Scientist: The target is a fimbrial chaperone from Escherichia, possibly just one domain of it, and the site is a patch of strands and neighbouring loops. The binder is a 116-residue nanobody, numbered sequentially rather than by an antibody scheme.

Target sequence: MSCRLQFRTRIKLFYRPAGLKGDIKSSPGELRFTRNGKQIKIDNPTVFNITFSDVFINGHEIEKSGMVPAKGSLNINLPAGVNSASQIKYNTINDFGSSGEYLTREIN

Starting nanobody: EVKLVESGGGLVQPGGSLRLSCAASGSLSNFLLVGWYRQTPGKQRDLVADINIGGGTNYGDSVKGRFTISRDNTKNTVYLQMNSLKPEDTAVYYCYGFSRSRRDYWGQGTQVTVSS

The two are predicted to dock like this:
Amino acid sequence: MSCRLQFRTRIKLFYRPAGLKGDIKSSPGELRFTRNGKQIKIDNPTVFNITFSDVFINGHEIEKSGMVPAKGSLNINLPAGVNSASQIKYNTINDFGSSGEYLTREIN
Amino acid sequence: EVKLVESGGGLVQPGGSLRLSCAASGSLSNFLLVGWYRQTPGKQRDLVADINIGGGTNYGDSVKGRFTISRDNTKNTVYLQMNSLKPEDTAVYYCYGFSRSRRDYWGQGTQVTVSS
């Protein structure tokens, strides 16, 4: 086996398709948010784990929001004194550890 | 301090169209999100549409396919094109901005009335 074969294999690994980037970029927008009492249920119908960077509900930052597993869900608690929860603003962390664009979604 | 000023509201017949404008006194690049909310008496403000710095748009479920948000950074103005208007679109429409300092900014509101 020549070094050229090994180098070509390594080059293919280094040039992963940009399609994974596009899929990751669109997946945070597919999250669904449902209010259940003092909690918000976050459903992730995508095949990607989605990690929050910032989360705001009615102007209140929600700390330690965590990760929503692929094809799974996460519950977060509303802070004390937050009585209204109709929209959520958030961004997520991409595969390279950078924060993405802000999104707004309705909480049903 | 940045101010947001709405215009373009009014009375329109069902099926009609309106275009709302929101002029920012500062640069739109100061906003991570900019867009529109609406409110009817006795209800909370509901998201209509917003647009982020990268040009990604979000719409409330009831307006998808009928409303289009856009922005013109050279005019520091955000637009809401409202087509196929229905009586349930009657509301006060507020321009909204979420700044880079994570602060909410609200316009004064403009009334949109769709008479059946």

How do the two meet?

Colleague: Every structure and binding effect here is computed, not measured. The nanobody's CDR1 lies against target K89 and Y102, CDR2 runs along the target stretch from E101 to R105, and CDR3 meets target D54, F56, K89 and Y102. Framework residues reach target S84, Q87 and E106. Each round is compared with the baseline, meaning the best design so far.

Scientist: What does L32Y do, in CDR1?

Colleague: It is predicted to weaken binding. The original leucine rests against the ring of target Y102, whereas the tyrosine variant has no reliable modelled pose. A larger, more rigid side chain may be hard to accommodate there. Leucine stays.

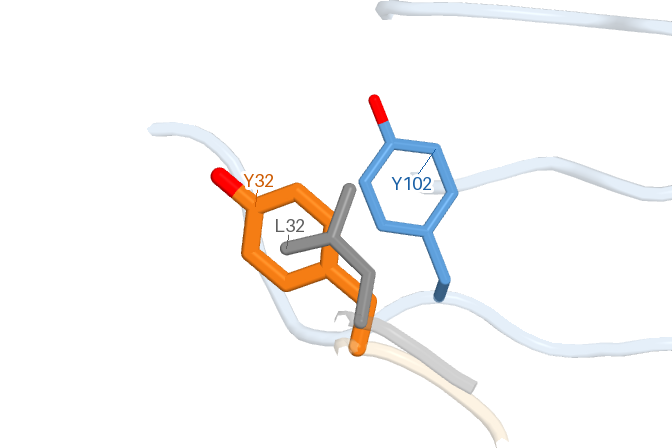
L32Y beside target Y102, with the old side chain in gray, the new one in orange and the target in blue. Dashes in these pictures mark polar contacts in a single prediction; the text counts only contacts that most of the models share.

Scientist: And Y96F, in CDR3?

Colleague: That ranks worse and is dropped. Binder Y96 hydrogen-bonds to target K89, and phenylalanine keeps the ring but lacks the hydroxyl. Losing that bond is a plausible cause, though the variant cannot be placed well enough to tell.

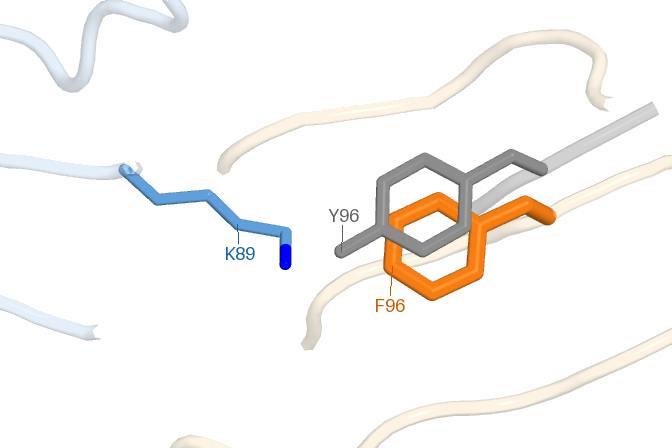
Y96F shown with target K89.

Scientist: How does N52R fare in CDR2?

Colleague: It gives a large predicted loss. Binder N52 sits against target E101 and hydrogen-bonds to the backbone of target Y102. With arginine, no dependable complex emerges. A positive charge near a glutamate looks attractive, but a backbone partner has little freedom to move, so the short amide probably has a reach that arginine cannot reproduce. N52 remains.

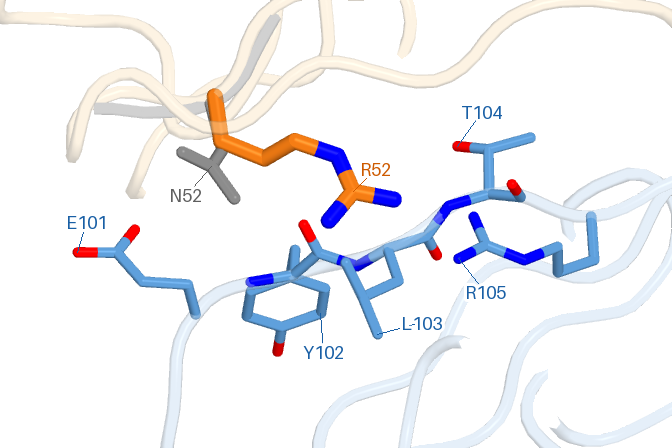
N52R laid onto the baseline pose, with target E101 through R105.

Scientist: What about F98D, in CDR3?

Colleague: This variant is predicted to bind far more weakly and is set aside. The phenylalanine nestles among target F56, K89 and Y102, where two rings and the lysine's carbon chain offer a largely nonpolar surface. Aspartate leaves the pose uncertain. Burying a small charged group there would likely be costly, even with a lysine nearby.

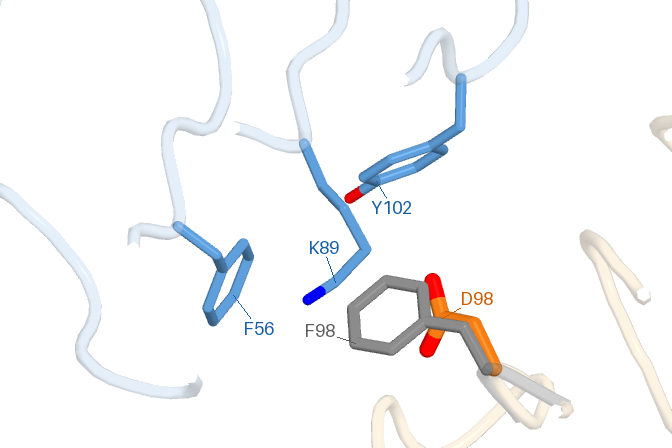
F98D laid onto the baseline pose, with target F56, K89 and Y102.

Scientist: What happens with I53V+F98N, across CDR2 and CDR3?

Colleague: The pair ranks far worse, and neither substitution is kept. Binder I53 only grazes target E101, while F98 has those three packing partners, and the variant's own contacts are unresolved. Given F98D, I suspect the missing ring, but this round cannot separate the two changes.

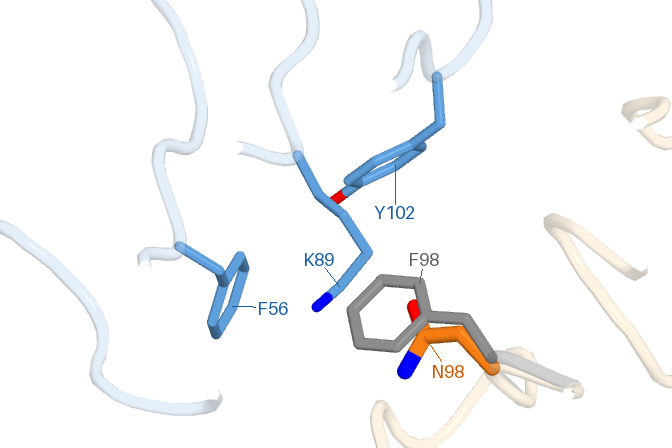
F98N overlaid on the baseline pose near target F56, K89 and Y102.

Scientist: Back in CDR1, how does L32G compare?

Colleague: It ranks about the same, so the baseline holds. Glycine gives up nearly all the leucine's contact with target Y102, while elsewhere binder R102 gains a salt bridge to target E61. The effects may offset each other, or the leucine may contribute little to begin with.

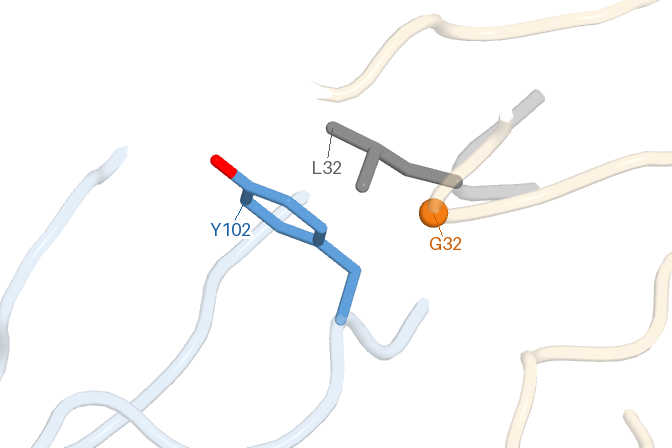
L32G next to target Y102.

Scientist: And L32V?

Colleague: Valine is predicted to strengthen binding, and it enters the baseline. It lies against target Y102 just as leucine does, so the contacts alone don't explain the gain. With tyrosine worse and glycine level, my inference is that a compact nonpolar side chain keeps the packing while fitting more easily.

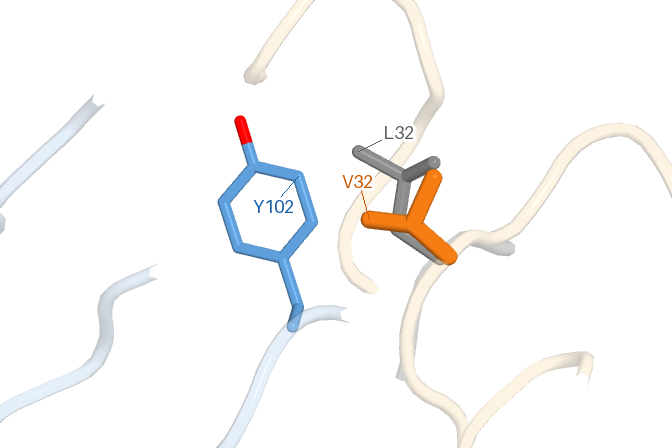
L32V next to target Y102.

Scientist: With V32 in place, what does F98L do?

Colleague: It brings a large predicted loss, so F98 stays. The ring's contacts with target F56, K89 and Y102 give way to a complex that cannot be modelled with confidence. Leucine is nonpolar too, which suggests that hydrophobicity is not enough and that the broad, flat aromatic face matters.

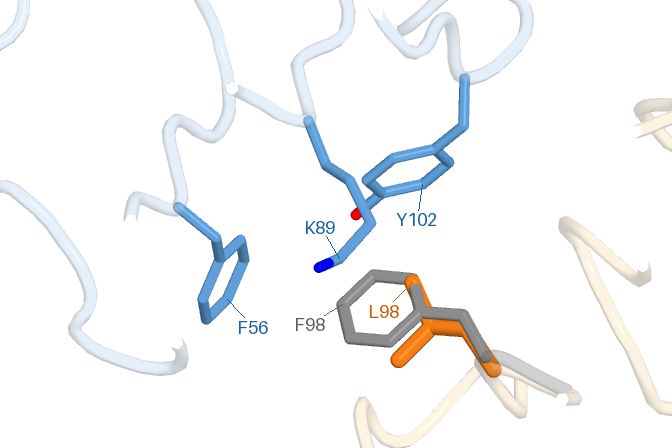
F98L laid onto the baseline pose among target F56, K89 and Y102.

Scientist: How about R102K, in the binder's CDR3?

Colleague: The lysine version is predicted to bind more tightly and becomes the baseline. Both side chains form a salt bridge with target D54 and lean on target F56, pairing a charged tip with the acid while offering a carbon chain to the ring. Those unchanged contacts leave the improvement unexplained.

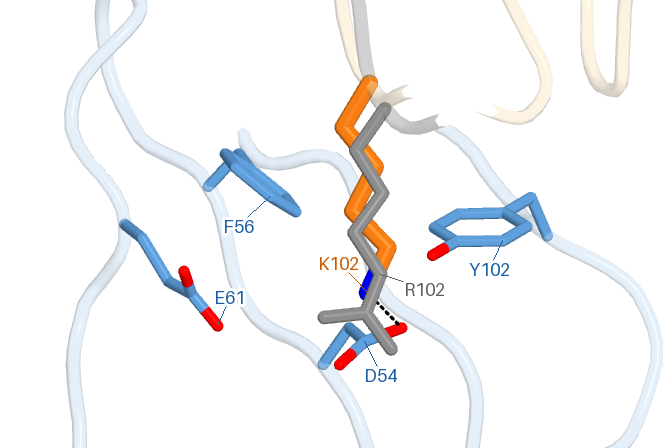
Binder R102K with target D54, F56, E61 and Y102.

Scientist: What comes of L33N, in CDR1?

Colleague: It ranks far worse and is discarded. Binder L33 fits against target K89 and Y102, sharing both partners with F98. The asparagine variant has no trustworthy pose. Although similar in size, its polar amide is probably a poor match for a surface that favors nonpolar packing.

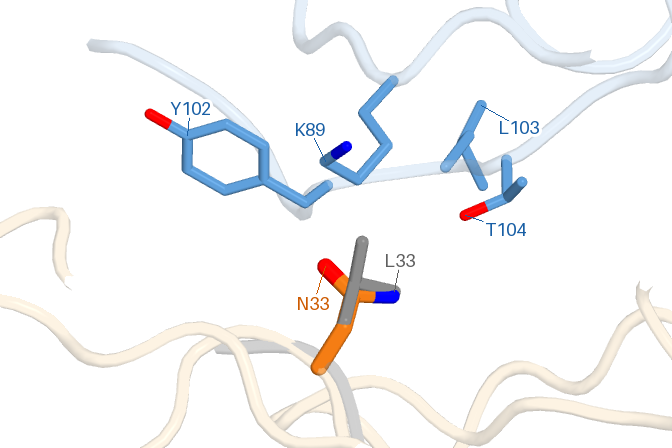
L33N laid onto the baseline pose, with target K89, Y102, L103 and T104.

Scientist: And Y96L, in CDR3?

Colleague: That is a predicted loss, and tyrosine is retained. In this baseline binder Y96 packs against target K89, which leucine scarcely reaches. Together with Y96F, this hints that tyrosine's length and polar tip both help it engage the lysine.

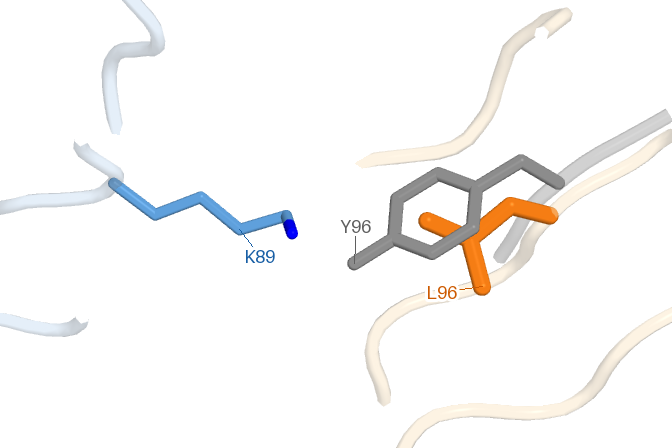
Y96L beside target K89.

Scientist: What does I53S do in CDR2?

Colleague: It ranks better, and S53 joins V32 and K102 in the baseline. Where isoleucine only brushes target E101, serine hydrogen-bonds to it through the binder backbone. Framework Y37 also regains the contact with target Q87 seen at the start. A smaller, polar residue may let the loop settle closer to the glutamate.

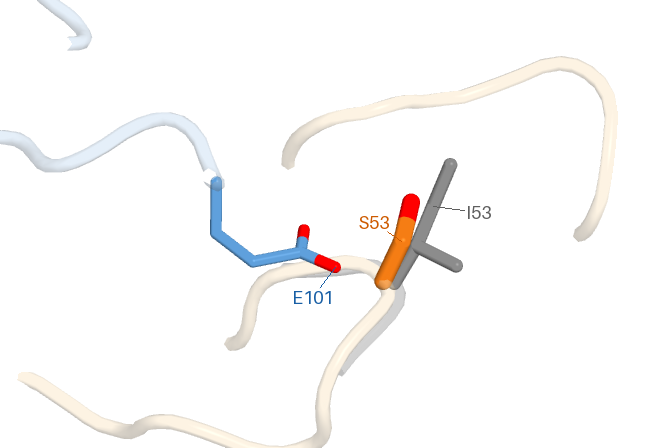
I53S beside target E101.

Scientist: Also in CDR2, what about T57I+N58T?

Colleague: Together they give a predicted gain, and both are carried forward. Binder position 57 has no consistent target contact with either residue. T58 keeps the asparagine's hydrogen bonds to target R105 and the backbone of target T104, and framework D61 adds a bond from its backbone to target E106. This stretch may align better with the target strand, but neither substitution can be credited alone.

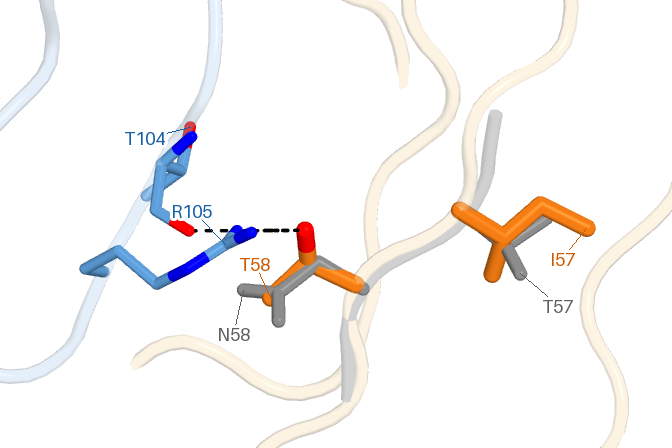
T57I+N58T with target T104 and R105, the old binder laid onto the new pose.

Scientist: How does F98D behave on this baseline?

Colleague: Again it is predicted to weaken binding greatly, and it is rejected. Phenylalanine still touches target F56, K89 and Y102, and aspartate again yields no credible placement. The gains elsewhere apparently cannot make up for the ring.

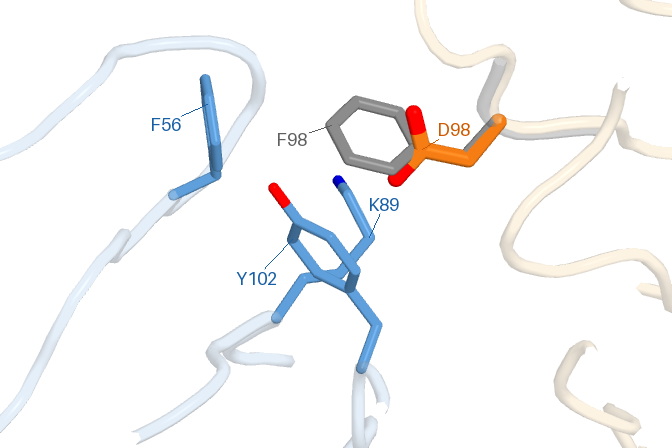
F98D overlaid on the baseline pose, with target F56, K89 and Y102.

Scientist: And L33F, in CDR1?

Colleague: The variant is predicted to bind much more weakly, so L33 stays. Leucine sits against target K89 and Y102, while with phenylalanine the arrangement becomes uncertain. Since both a polar replacement and a larger nonpolar one fare badly, this position seems to select for shape as well as hydrophobicity.

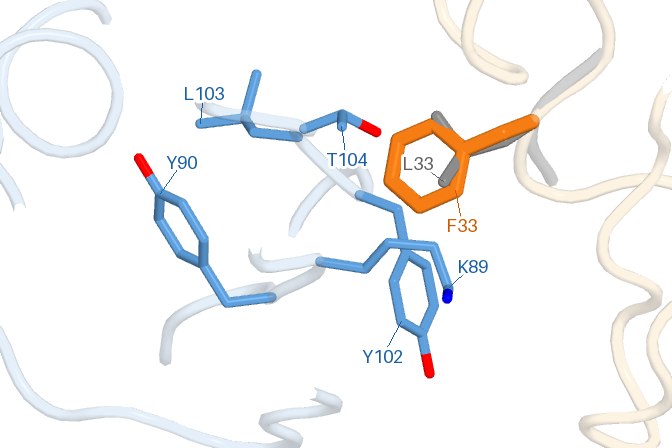
L33F laid onto the baseline pose, with target K89, Y90, Y102, L103 and T104.

Scientist: What happens with K102R, restoring the binder's arginine?

Colleague: There is essentially no predicted change, and lysine remains. Either residue pairs with target D54 and rests on target F56. Lysine's earlier advantage doesn't reappear, so it may depend on the surrounding sequence, and I wouldn't treat it as a general preference.

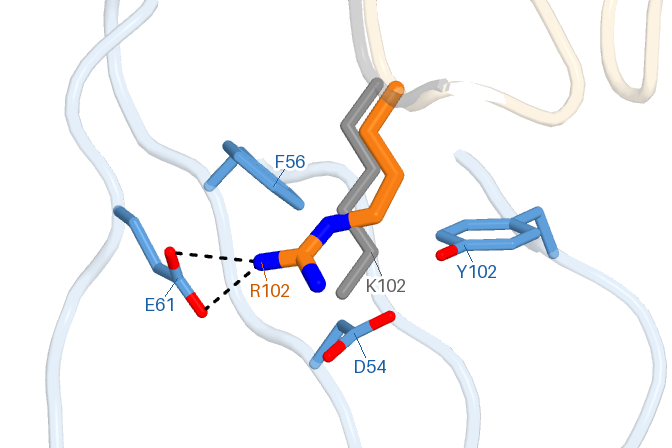
Binder K102R with target D54, F56, E61 and Y102.

Scientist: How does S53Y+Y96Q do, in CDR2 and CDR3?

Colleague: It ranks roughly level and isn't adopted. Binder S53 hydrogen-bonds to target E101, and Y53 keeps a link through its backbone. Q96 barely meets target K89, losing the tyrosine's hydrogen bond and packing. A benefit at 53 could mask a cost at 96, or both could be neutral; the pair doesn't tell us which.

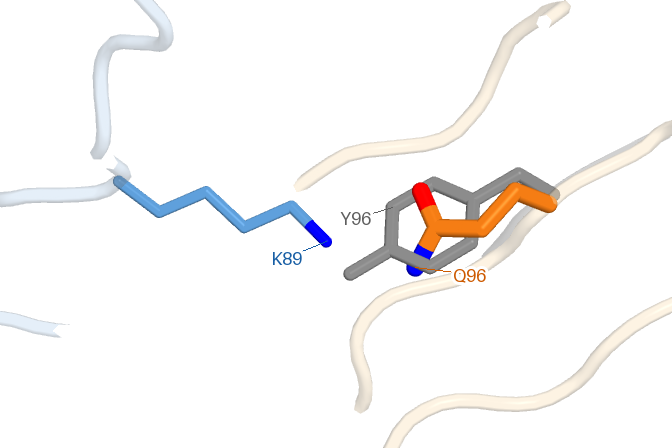
Y96Q beside target K89.

Scientist: What about D50Q, in CDR2?

Colleague: The predicted loss is large, and aspartate is kept. Binder D50 hydrogen-bonds to target T104. Glutamine preserves that bond and even adds packing, but the backbone bond from binder D61 to target E106 disappears. The longer side chain may shift the neighbouring segment, or the lost charge may matter. The contacts only partly account for so big a drop.

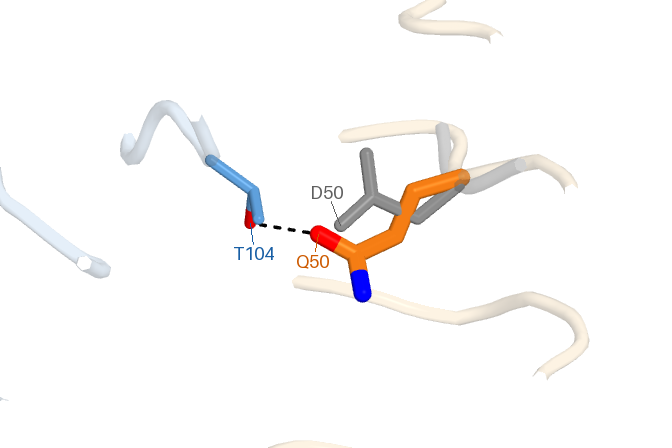
D50Q beside target T104.

Scientist: And Y59N, further along CDR2?

Colleague: Predicted binding is about unchanged, so Y59 stays. Neither tyrosine nor asparagine holds a lasting contact with the target, which probably explains why such different side chains are both tolerated.

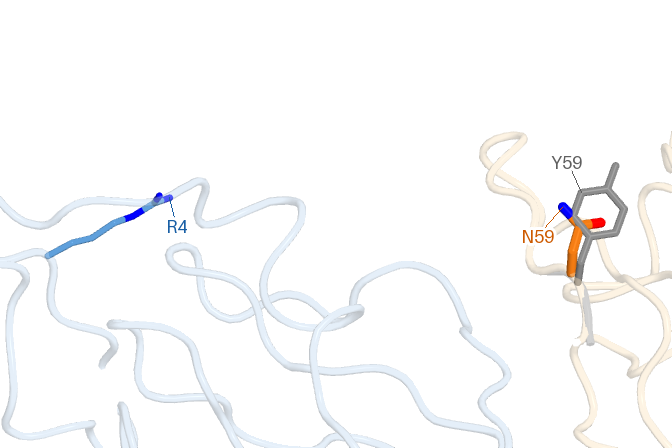
Y59N shown with target R4.

Scientist: Which design comes out best overall?

Colleague: The one carrying L32V+I53S+T57I+N58T+R102K. It ranks far better than the starting nanobody, and its interface is predicted with confidence.

Final sequence: EVKLVESGGGLVQPGGSLRLSCAASGSLSNFVLVGWYRQTPGKQRDLVADINSGGGITYGDSVKGRFTISRDNTKNTVYLQMNSLKPEDTAVYYCYGFSRSKRDYWGQGTQVTVSS

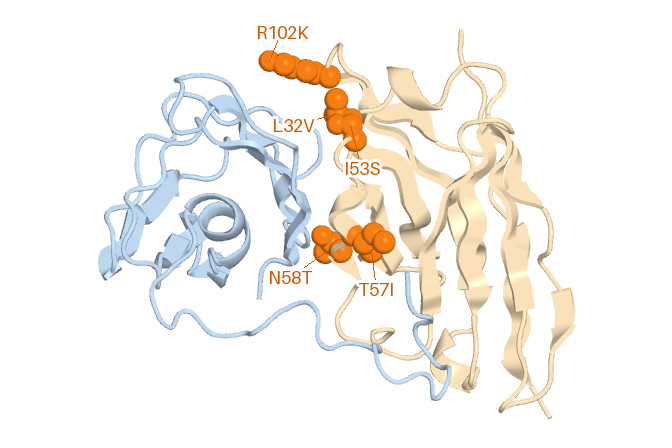
The whole final complex, with the target in pale blue, the binder in pale orange and the side chains that differ from the start as orange spheres.

Scientist: So what does this target want from a binder?

Colleague: The predictions favor a closely fitted nonpolar core over target F56, K89 and Y102. On the binder, that means phenylalanine at 98, leucine at 33 and a compact valine at 32. Tyrosine is the best-supported choice at 96 for engaging target K89, which also forms a salt bridge with binder D104 in the final model. A long, positively charged side chain at 102, lysine or arginine, suits target D54 and F56.

Along target E101 to E106, they favor short polar residues and backbone hydrogen bonds, supplied by binder D50, N52, S53, G54, T58 and D61, although T58 is assessed only together with I57. Framework Y37, Q44 and L47 add contacts, but no round tests them.

The changes to avoid, by these predictions, are removing the ring at 98, putting a polar or bulkier residue at 33, enlarging 32, swapping Y96 for a purely nonpolar residue, and lengthening the side chains at 50 or 52. At this site, close fit appears to count for more than added bulk.